# Substitutions in a minibinder against a halobacterial CopG domain protein

The target was a ribbon-helix-helix CopG domain-containing protein from Halobacteria: MSDELEELRKKTERGDRNDEIRTEADSAFVDELVDAIEAVDSGERPKTVAVRDQPVAALLATLDEDDAEMTAVGNALEEALGRECSEGFDRSEIVRLAVRVGLETATPEKTEQLSDAVGRHAQQNI

The starting minibinder had 85 residues: PIEEVLREYPGYYVAAIYEVEFEGETYTILVLQDKKGNAEYFIFDSDGTVYDLGDYIFISPYPSDAKNMSKNDLYEILRAFAENQ

Backbone model:
Amino acid sequence: MSDELEELRKKTERGDRNDEIRTEADSAFVDELVDAIEAVDSGERPKTVAVRDQPVAALLATLDEDDAEMTAVGNALEEALGRECSEGFDRSEIVRLAVRVGLETATPEKTEQLSDAVGRHAQQNI
Amino acid sequence: PIEEVLREYPGYYVAAIYEVEFEGETYTILVLQDKKGNAEYFIFDSDGTVYDLGDYIFISPYPSDAKNMSKNDLYEILRAFAENQ
């Protein structure tokens, strides 16, 4: 009886402590993101990522030949991010949106940390 | 050789040409862009062989960045290329 109650209390206390540790790690991660954004801006780190993926490259090439389909895909991605629809998508925009949707879906906390870092970086450059 | 590449990409223009040394070899990286902002990347090795990077996905912030690629940007492209040879 008391072992079950004590186990529940330990899990609760551990949960609260885990939240505190997570918050400190989250703050440090945002600090590192700001530093990385500055390094990318200065050219100390690359701003470009190149990844070989033949099927996805073929999809993007196909969309580029069909403006109606590219717009439909682009707007589906923007809608998934809670954004207003747009026009005039290019391959790079589709890729950027797809990465954002993937991160938001799988790890929304990382997307929030990124938004915080971008906002803080922008304030530093007023 | 660049003119031959351009002929196969109607509506594209030369956005940038970079010369870079990587792992003891000199490479030329050619970037073509269209009016829409799409970019196509090519590597010319020291022997003059042309490699079309059409199978690669490039995550780049903006079309104007093609003219402002740093040495580290070029190394990232060449690193990815070397890993897939």

All structures and binding outcomes here came from computed models of the complex, with nothing measured.

The site centred on the target's V49–R52 strand, which paired with binder residues I57–I59. Beside it, the target's G43–T48 loop met the binder's third helix. Target helices supplied the hydrophobic V56, A57 and V95, along with the charged D64, D67, R91 and R96.

Each round made substitutions in the parent sequence, meaning the best binder so far.

## Round 1: Y56->R, N72->A, D73->N

This variant came out far behind the starting design in the prediction. Binder Y56 had rested against target V51 and R52, N72 had hydrogen-bonded to the target loop, and D73 had formed a salt bridge with target K47. No reliable complex emerged, perhaps because a positive charge arrived near R52 while K47 lost its partner.

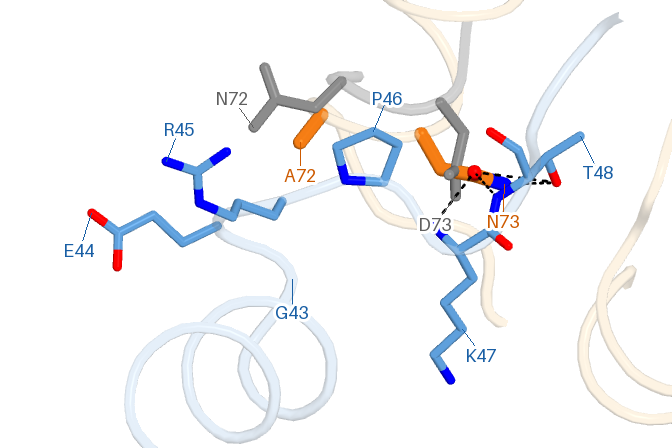
D73->N and N72->A beside target G43–T48, with old side chains gray, new ones orange and target residues blue. The close-ups each come from a single predicted structure, whose polar contacts are dashed; some don't hold up in repeat predictions, and the text doesn't count them.

## Round 2: A39->D, D73->E, A80->V

The prediction put these substitutions far behind, with no dependable placement of the binder. Binder A39 had bonded through its backbone to target R91, and A80 had touched target A50. Glutamate preserved the charge at 73, but its extra length may have disturbed hydrogen bonds to the backbone of target K47 and T48.

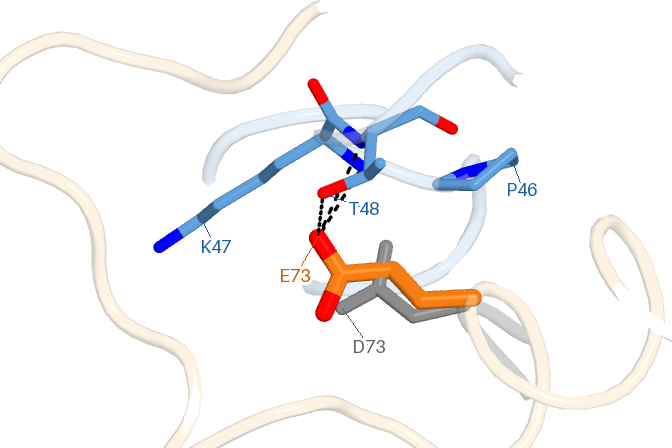
D73->E beside target P46, K47 and T48.

## Round 3: E40->Q, I57->R, M69->F

This set also finished far behind in the prediction, and its docking was uncertain. Binder I57 had nestled against target V56, A57 and V95, a nonpolar patch probably unsuited to arginine. E40->Q removed the charge that had paired with target R91, whereas binder M69 had only grazed the target.

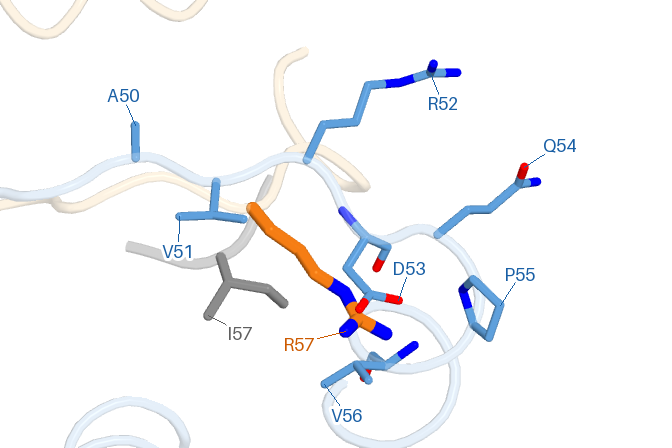
I57->R laid onto the parent's pose, near target A50–V56.

## Round 4: N38->H, I57->L, D73->K

These changes left the design far behind in the prediction. Binder N38 had hydrogen-bonded to target D64 and R91. Leucine kept position 57 hydrophobic, but lysine at 73 plausibly repelled target K47. Without a trustworthy complex, the new contacts were unknown.

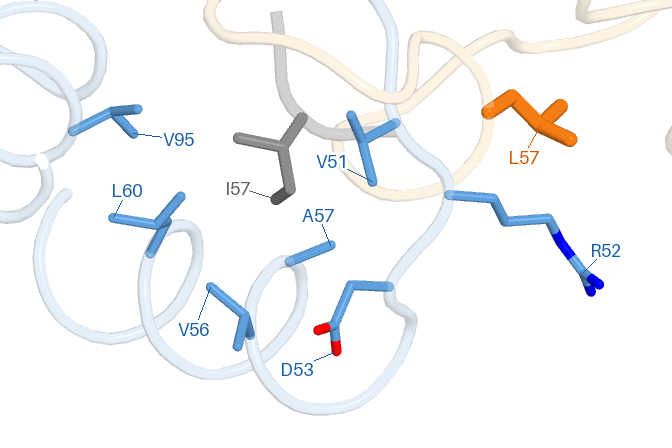
I57->L laid onto the parent's pose, near target V56, A57, L60 and V95.

## Round 5: K36->R, N72->W, E76->P

The variant fell far behind in the prediction and found no convincing binding position. Binder K36 had bridged to target D64 and D67, while N72 and E76 had faced the target loop. Proline at 76 could have distorted the third helix, though either larger side chain might also have interfered.

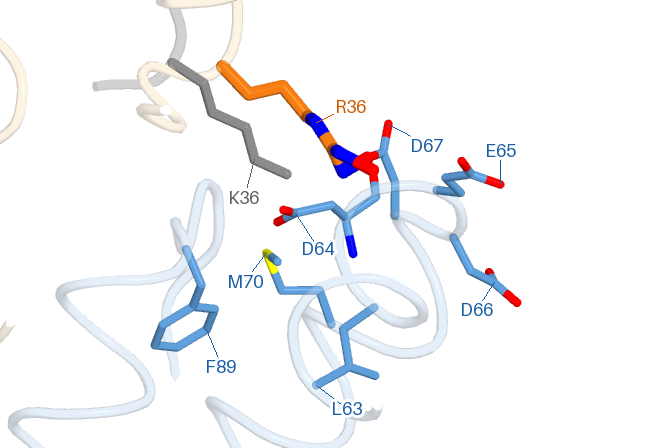
K36->R near target D64, D67 and F89.

## Round 6: Y12->F, K36->I, N38->F

In the prediction, this trio landed far behind, its interface unresolved. Binder Y12 had only brushed target R91, but K36 and N38 had both engaged target D64. Their nonpolar replacements could offer that carboxylate neither charge nor side-chain hydrogen bonds, a likely cost.

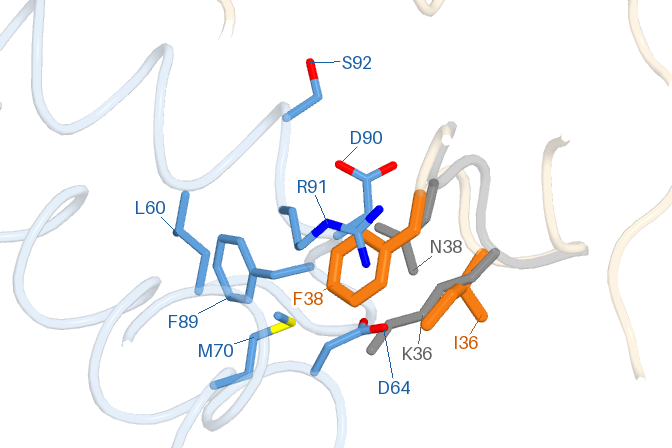
N38->F and K36->I laid onto the parent's pose, near target D64 and F89–S92.

## Round 7: N38->D, Y56->F, D73->N

This combination came out far behind in the prediction, with no credible docking. Binder Y56 lost only a hydroxyl, but the other substitutions altered charge. Aspartate at 38 may have repelled target D64, and asparagine at 73 could not form a salt bridge with target K47.

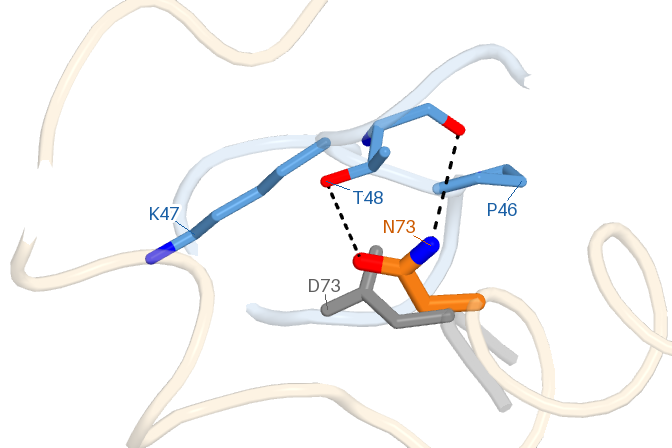
D73->N next to target P46, K47 and T48.

## Round 8: E40->D, D55->G, S60->Q

The prediction placed this variant about level with the parent sequence, which was kept. Binder D40 still reached target R91. G55 gave up the salt bridge to target R52 but retained its backbone bond to D53. Q60 lost the hydrogen bond to target T48 while its backbone engaged S92 and R96. None of the three original side chains therefore seemed indispensable.

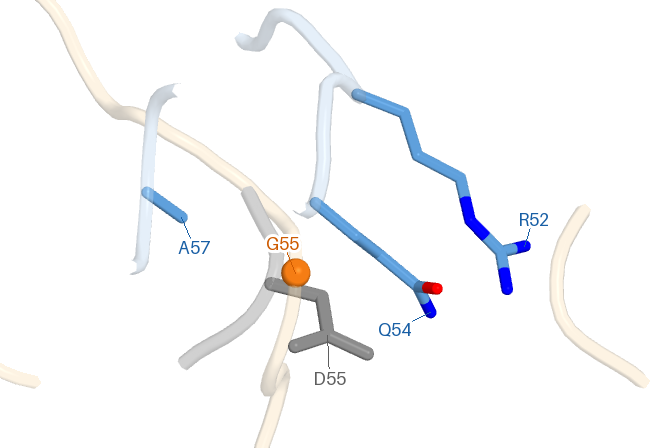
D55->G near target R52, Q54 and A57.

## Round 9: D55->E, P61->A, D73->N

Here the design dropped far behind in the prediction and could not be placed reliably. Position 55 stayed acidic, but the binder lost the rigid proline that had leaned on target K47, along with D73's charge. Weaker support for that lysine was one possible explanation.

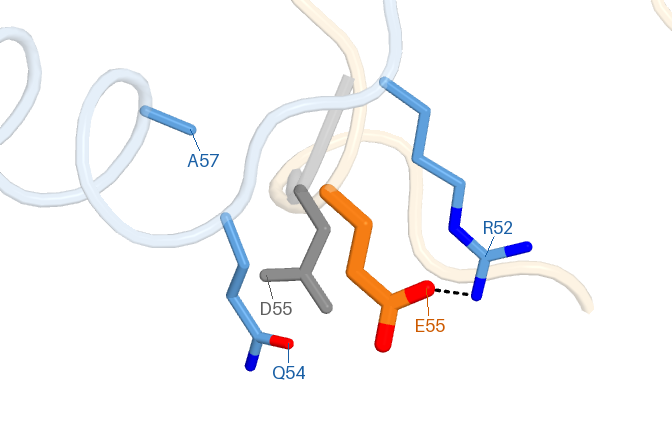
D55->E near target R52, Q54 and A57.

## Round 10: E40->R, F58->Y, Y62->F

These substitutions ended far behind in the prediction, leaving the binding geometry uncertain. Binder F58 had lain against target A50, and Y62 had scarcely reached target R96. The charge reversal at 40 was a plausible culprit, since it replaced target R91's acidic partner with another arginine.

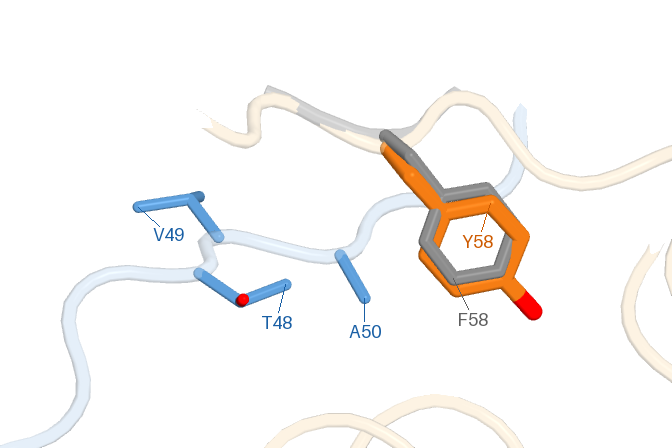
F58->Y beside target T48, V49 and A50.

## Round 11: F58->I, I59->V, A80->V

This variant came out far ahead in the prediction and became the parent sequence. Binder I58 and V80 both maintained contact with target A50. V59 kept its backbone pairing with target V49 and newly fitted against S92, V95 and R96, while binder I57 reached target L60.

Beta-branched residues suit strands, and the smaller side chains at 58 and 59 may have let this one sit more snugly. No substitution was isolated, although A80->V, also present in round 2, was evidently tolerable here.

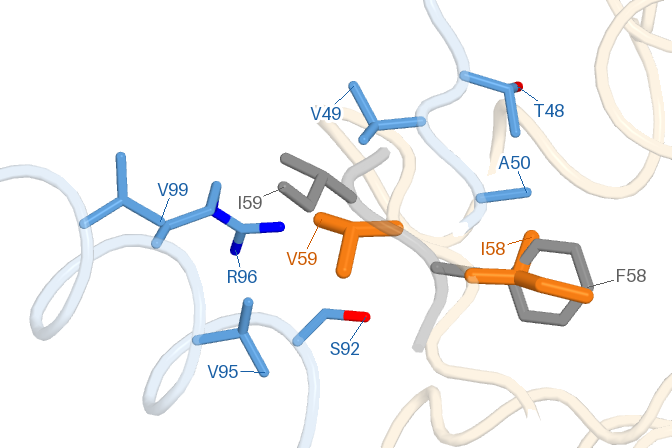
I59->V and F58->I among target T48–A50, S92, V95 and R96.

## Round 12: D55->Y, N68->S, N72->L

Against the new parent sequence, this set ran far behind in the prediction. Binder Y55 still touched target R52 and Q54, but without the former salt bridge and side-chain hydrogen bond. S68 lost the backbone bond to target K47, and L72 traded hydrogen bonds for wider packing on the target loop. Binder P61, D65 and M69 also lost contacts, suggesting that this whole stretch had loosened.

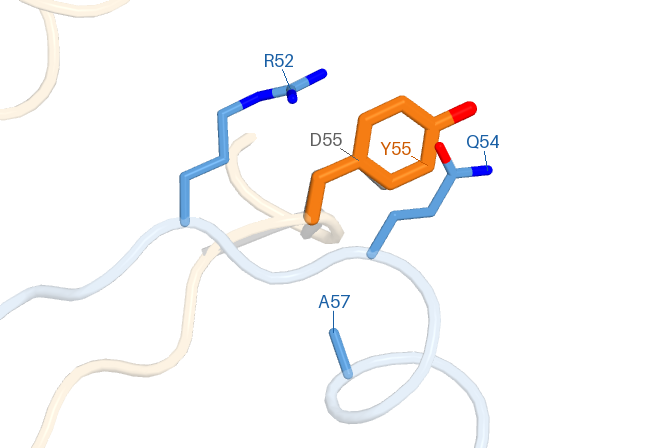
D55->Y near target R52, Q54 and A57.

## Round 13: S60->L, S70->Y, N72->A

The design moved ahead in the prediction, and all three substitutions were carried forward. Where binder S70 had hardly reached the target, Y70 lay against G43 and K47 and hydrogen-bonded to the backbone of V40 and D41. Its long ring and terminal hydroxyl probably suited that gap.

Binder A72 sat against target R45 and P46, and L60's backbone bonded to target S92 and R96. The old side-chain hydrogen bonds at both positions appeared expendable in this combination.

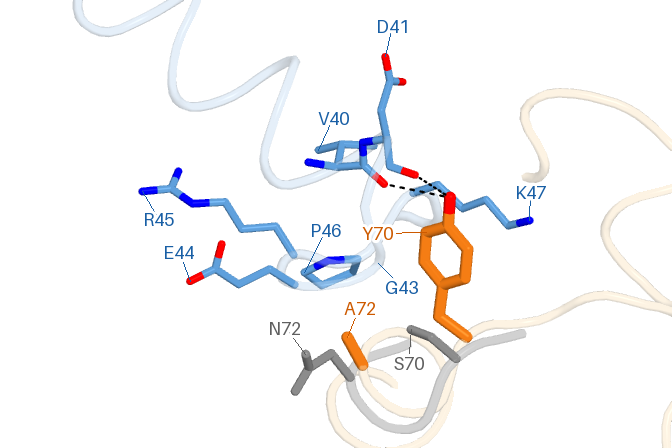
N72->A and S70->Y beside target V40, D41 and G43–K47.

## Round 14: R7->A, Y62->S, E76->L

These substitutions came out ahead in the prediction and joined the parent sequence. Binder position 7 had no lasting target contact either way, and S62 only skimmed target R96. L76 met target P46 as glutamate had, perhaps matching its nonpolar ring better.

Elsewhere, binder I58 gained target T48, I57 lost target V56 and V95, and D55 exchanged a bond to target D53 for one to Q54. These mixed shifts did not clearly explain the gain.

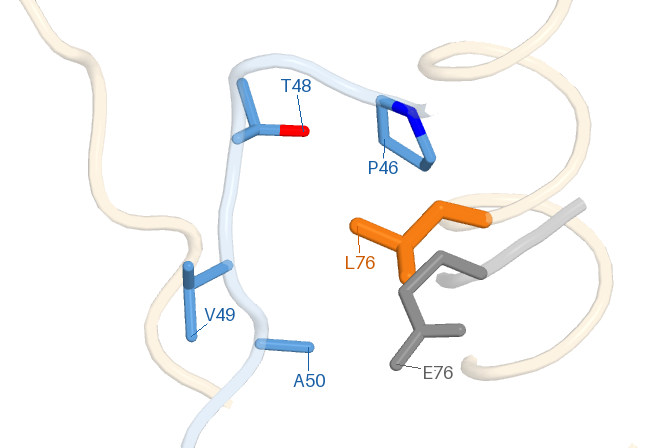
E76->L near target P46 and T48–A50.

## Round 15: A39->I, M69->T, V80->F

The prediction left this variant far behind. Binder I39 retained the backbone bond to target R91, T69 made no persistent contact, and F80 pressed more fully against target A50. However, binder I58 lost target T48 and P61 lost its bond to target R96, so added bulk may have displaced the strand and the following loop.

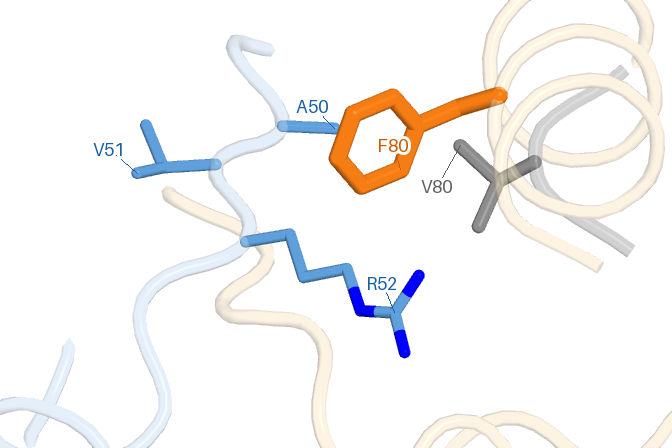
V80->F beside target A50, V51 and R52.

## Round 16: G54->E, V59->I, Y70->T

This trio finished behind the parent sequence in the prediction. Binder position 54 still made no stable contact, and I59 packed against target V49 instead of S92. The short T70 lost tyrosine's bonds to target V40 and D41 and most of its packing, a likely contributor to the decline.

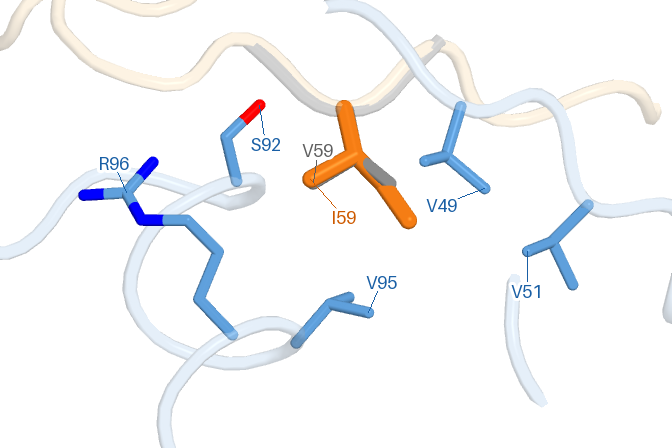
V59->I among target V49, S92, V95 and R96.

## Round 17: P63->R, N68->P, Y70->L

With these changes, the design fell far behind in the prediction. Binder R63 gained a salt bridge to target D90, but P68, lacking a backbone NH, no longer bonded to target K47. L70 retained only the contact with target G43. The new charge pair apparently could not offset the losses around the target loop.

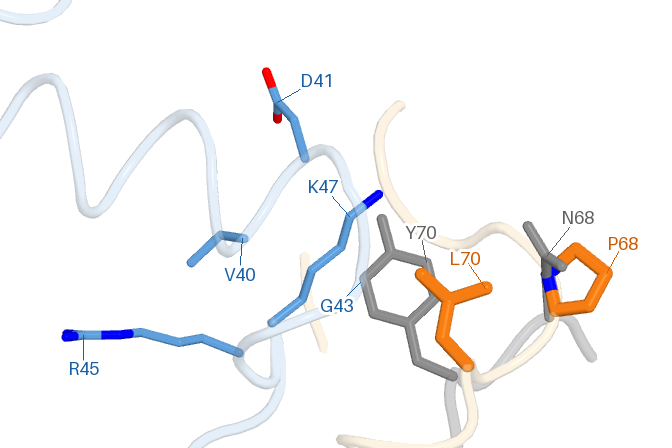
Y70->L and N68->P near target V40, D41, G43 and K47.

## Round 18: I58->A, L60->W, D65->P

This variant came out far behind in the prediction, with no well-defined complex. Binder I58 had covered target T48 and A50, and D65 had paired with target K47. Reduced strand packing, a bulky tryptophan near target S92 and R96, or proline in the second helix could each have contributed.

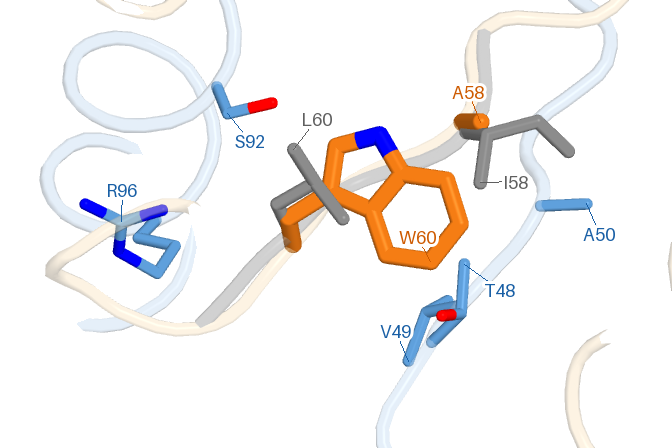
I58->A and L60->W near target T48–A50, S92 and R96.

## The best design and what the target favored

The round 14 design was best overall, far ahead of the start in the prediction and with a confidently modelled interface. It carried R7->A, F58->I, I59->V, S60->L, Y62->S, S70->Y, N72->A, E76->L and A80->V.

Its sequence was: PIEEVLAEYPGYYVAAIYEVEFEGETYTILVLQDKKGNAEYFIFDSDGTVYDLGDYIIVLPSPSDAKNMYKADLYLILRVFAENQ

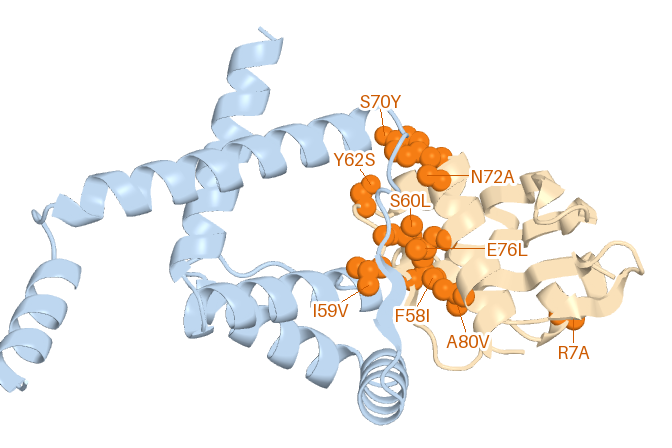
The final complex, with the target pale blue, the binder pale orange and side chains that differ from the start as orange spheres.

Because substitutions always came in threes, preferences at single positions remained inferences. The predictions favored a binder strand paired with target V49 and V51, carrying compact, beta-branched hydrophobics: I57, I58 and V59. Around the target loop, they favored tyrosine at binder position 70 to reach the V40 and D41 backbone, and nonpolar A72 and L76 against target P46. Binder P61, D65, N68 and D73 surrounded target K47.

On the charged face, the predictions favored binder K36 and N38 opposite target D64, and an acid at 40 opposite target R91. Binder positions 55 and 60 allowed some variety.

They argued against charge at binder position 57, like charges facing target D64, K47 or R91, a shorter side chain at 70, and new prolines at 65, 68 or 76. Every variant that replaced binder D73, even with glutamate or asparagine, came out far behind in the prediction.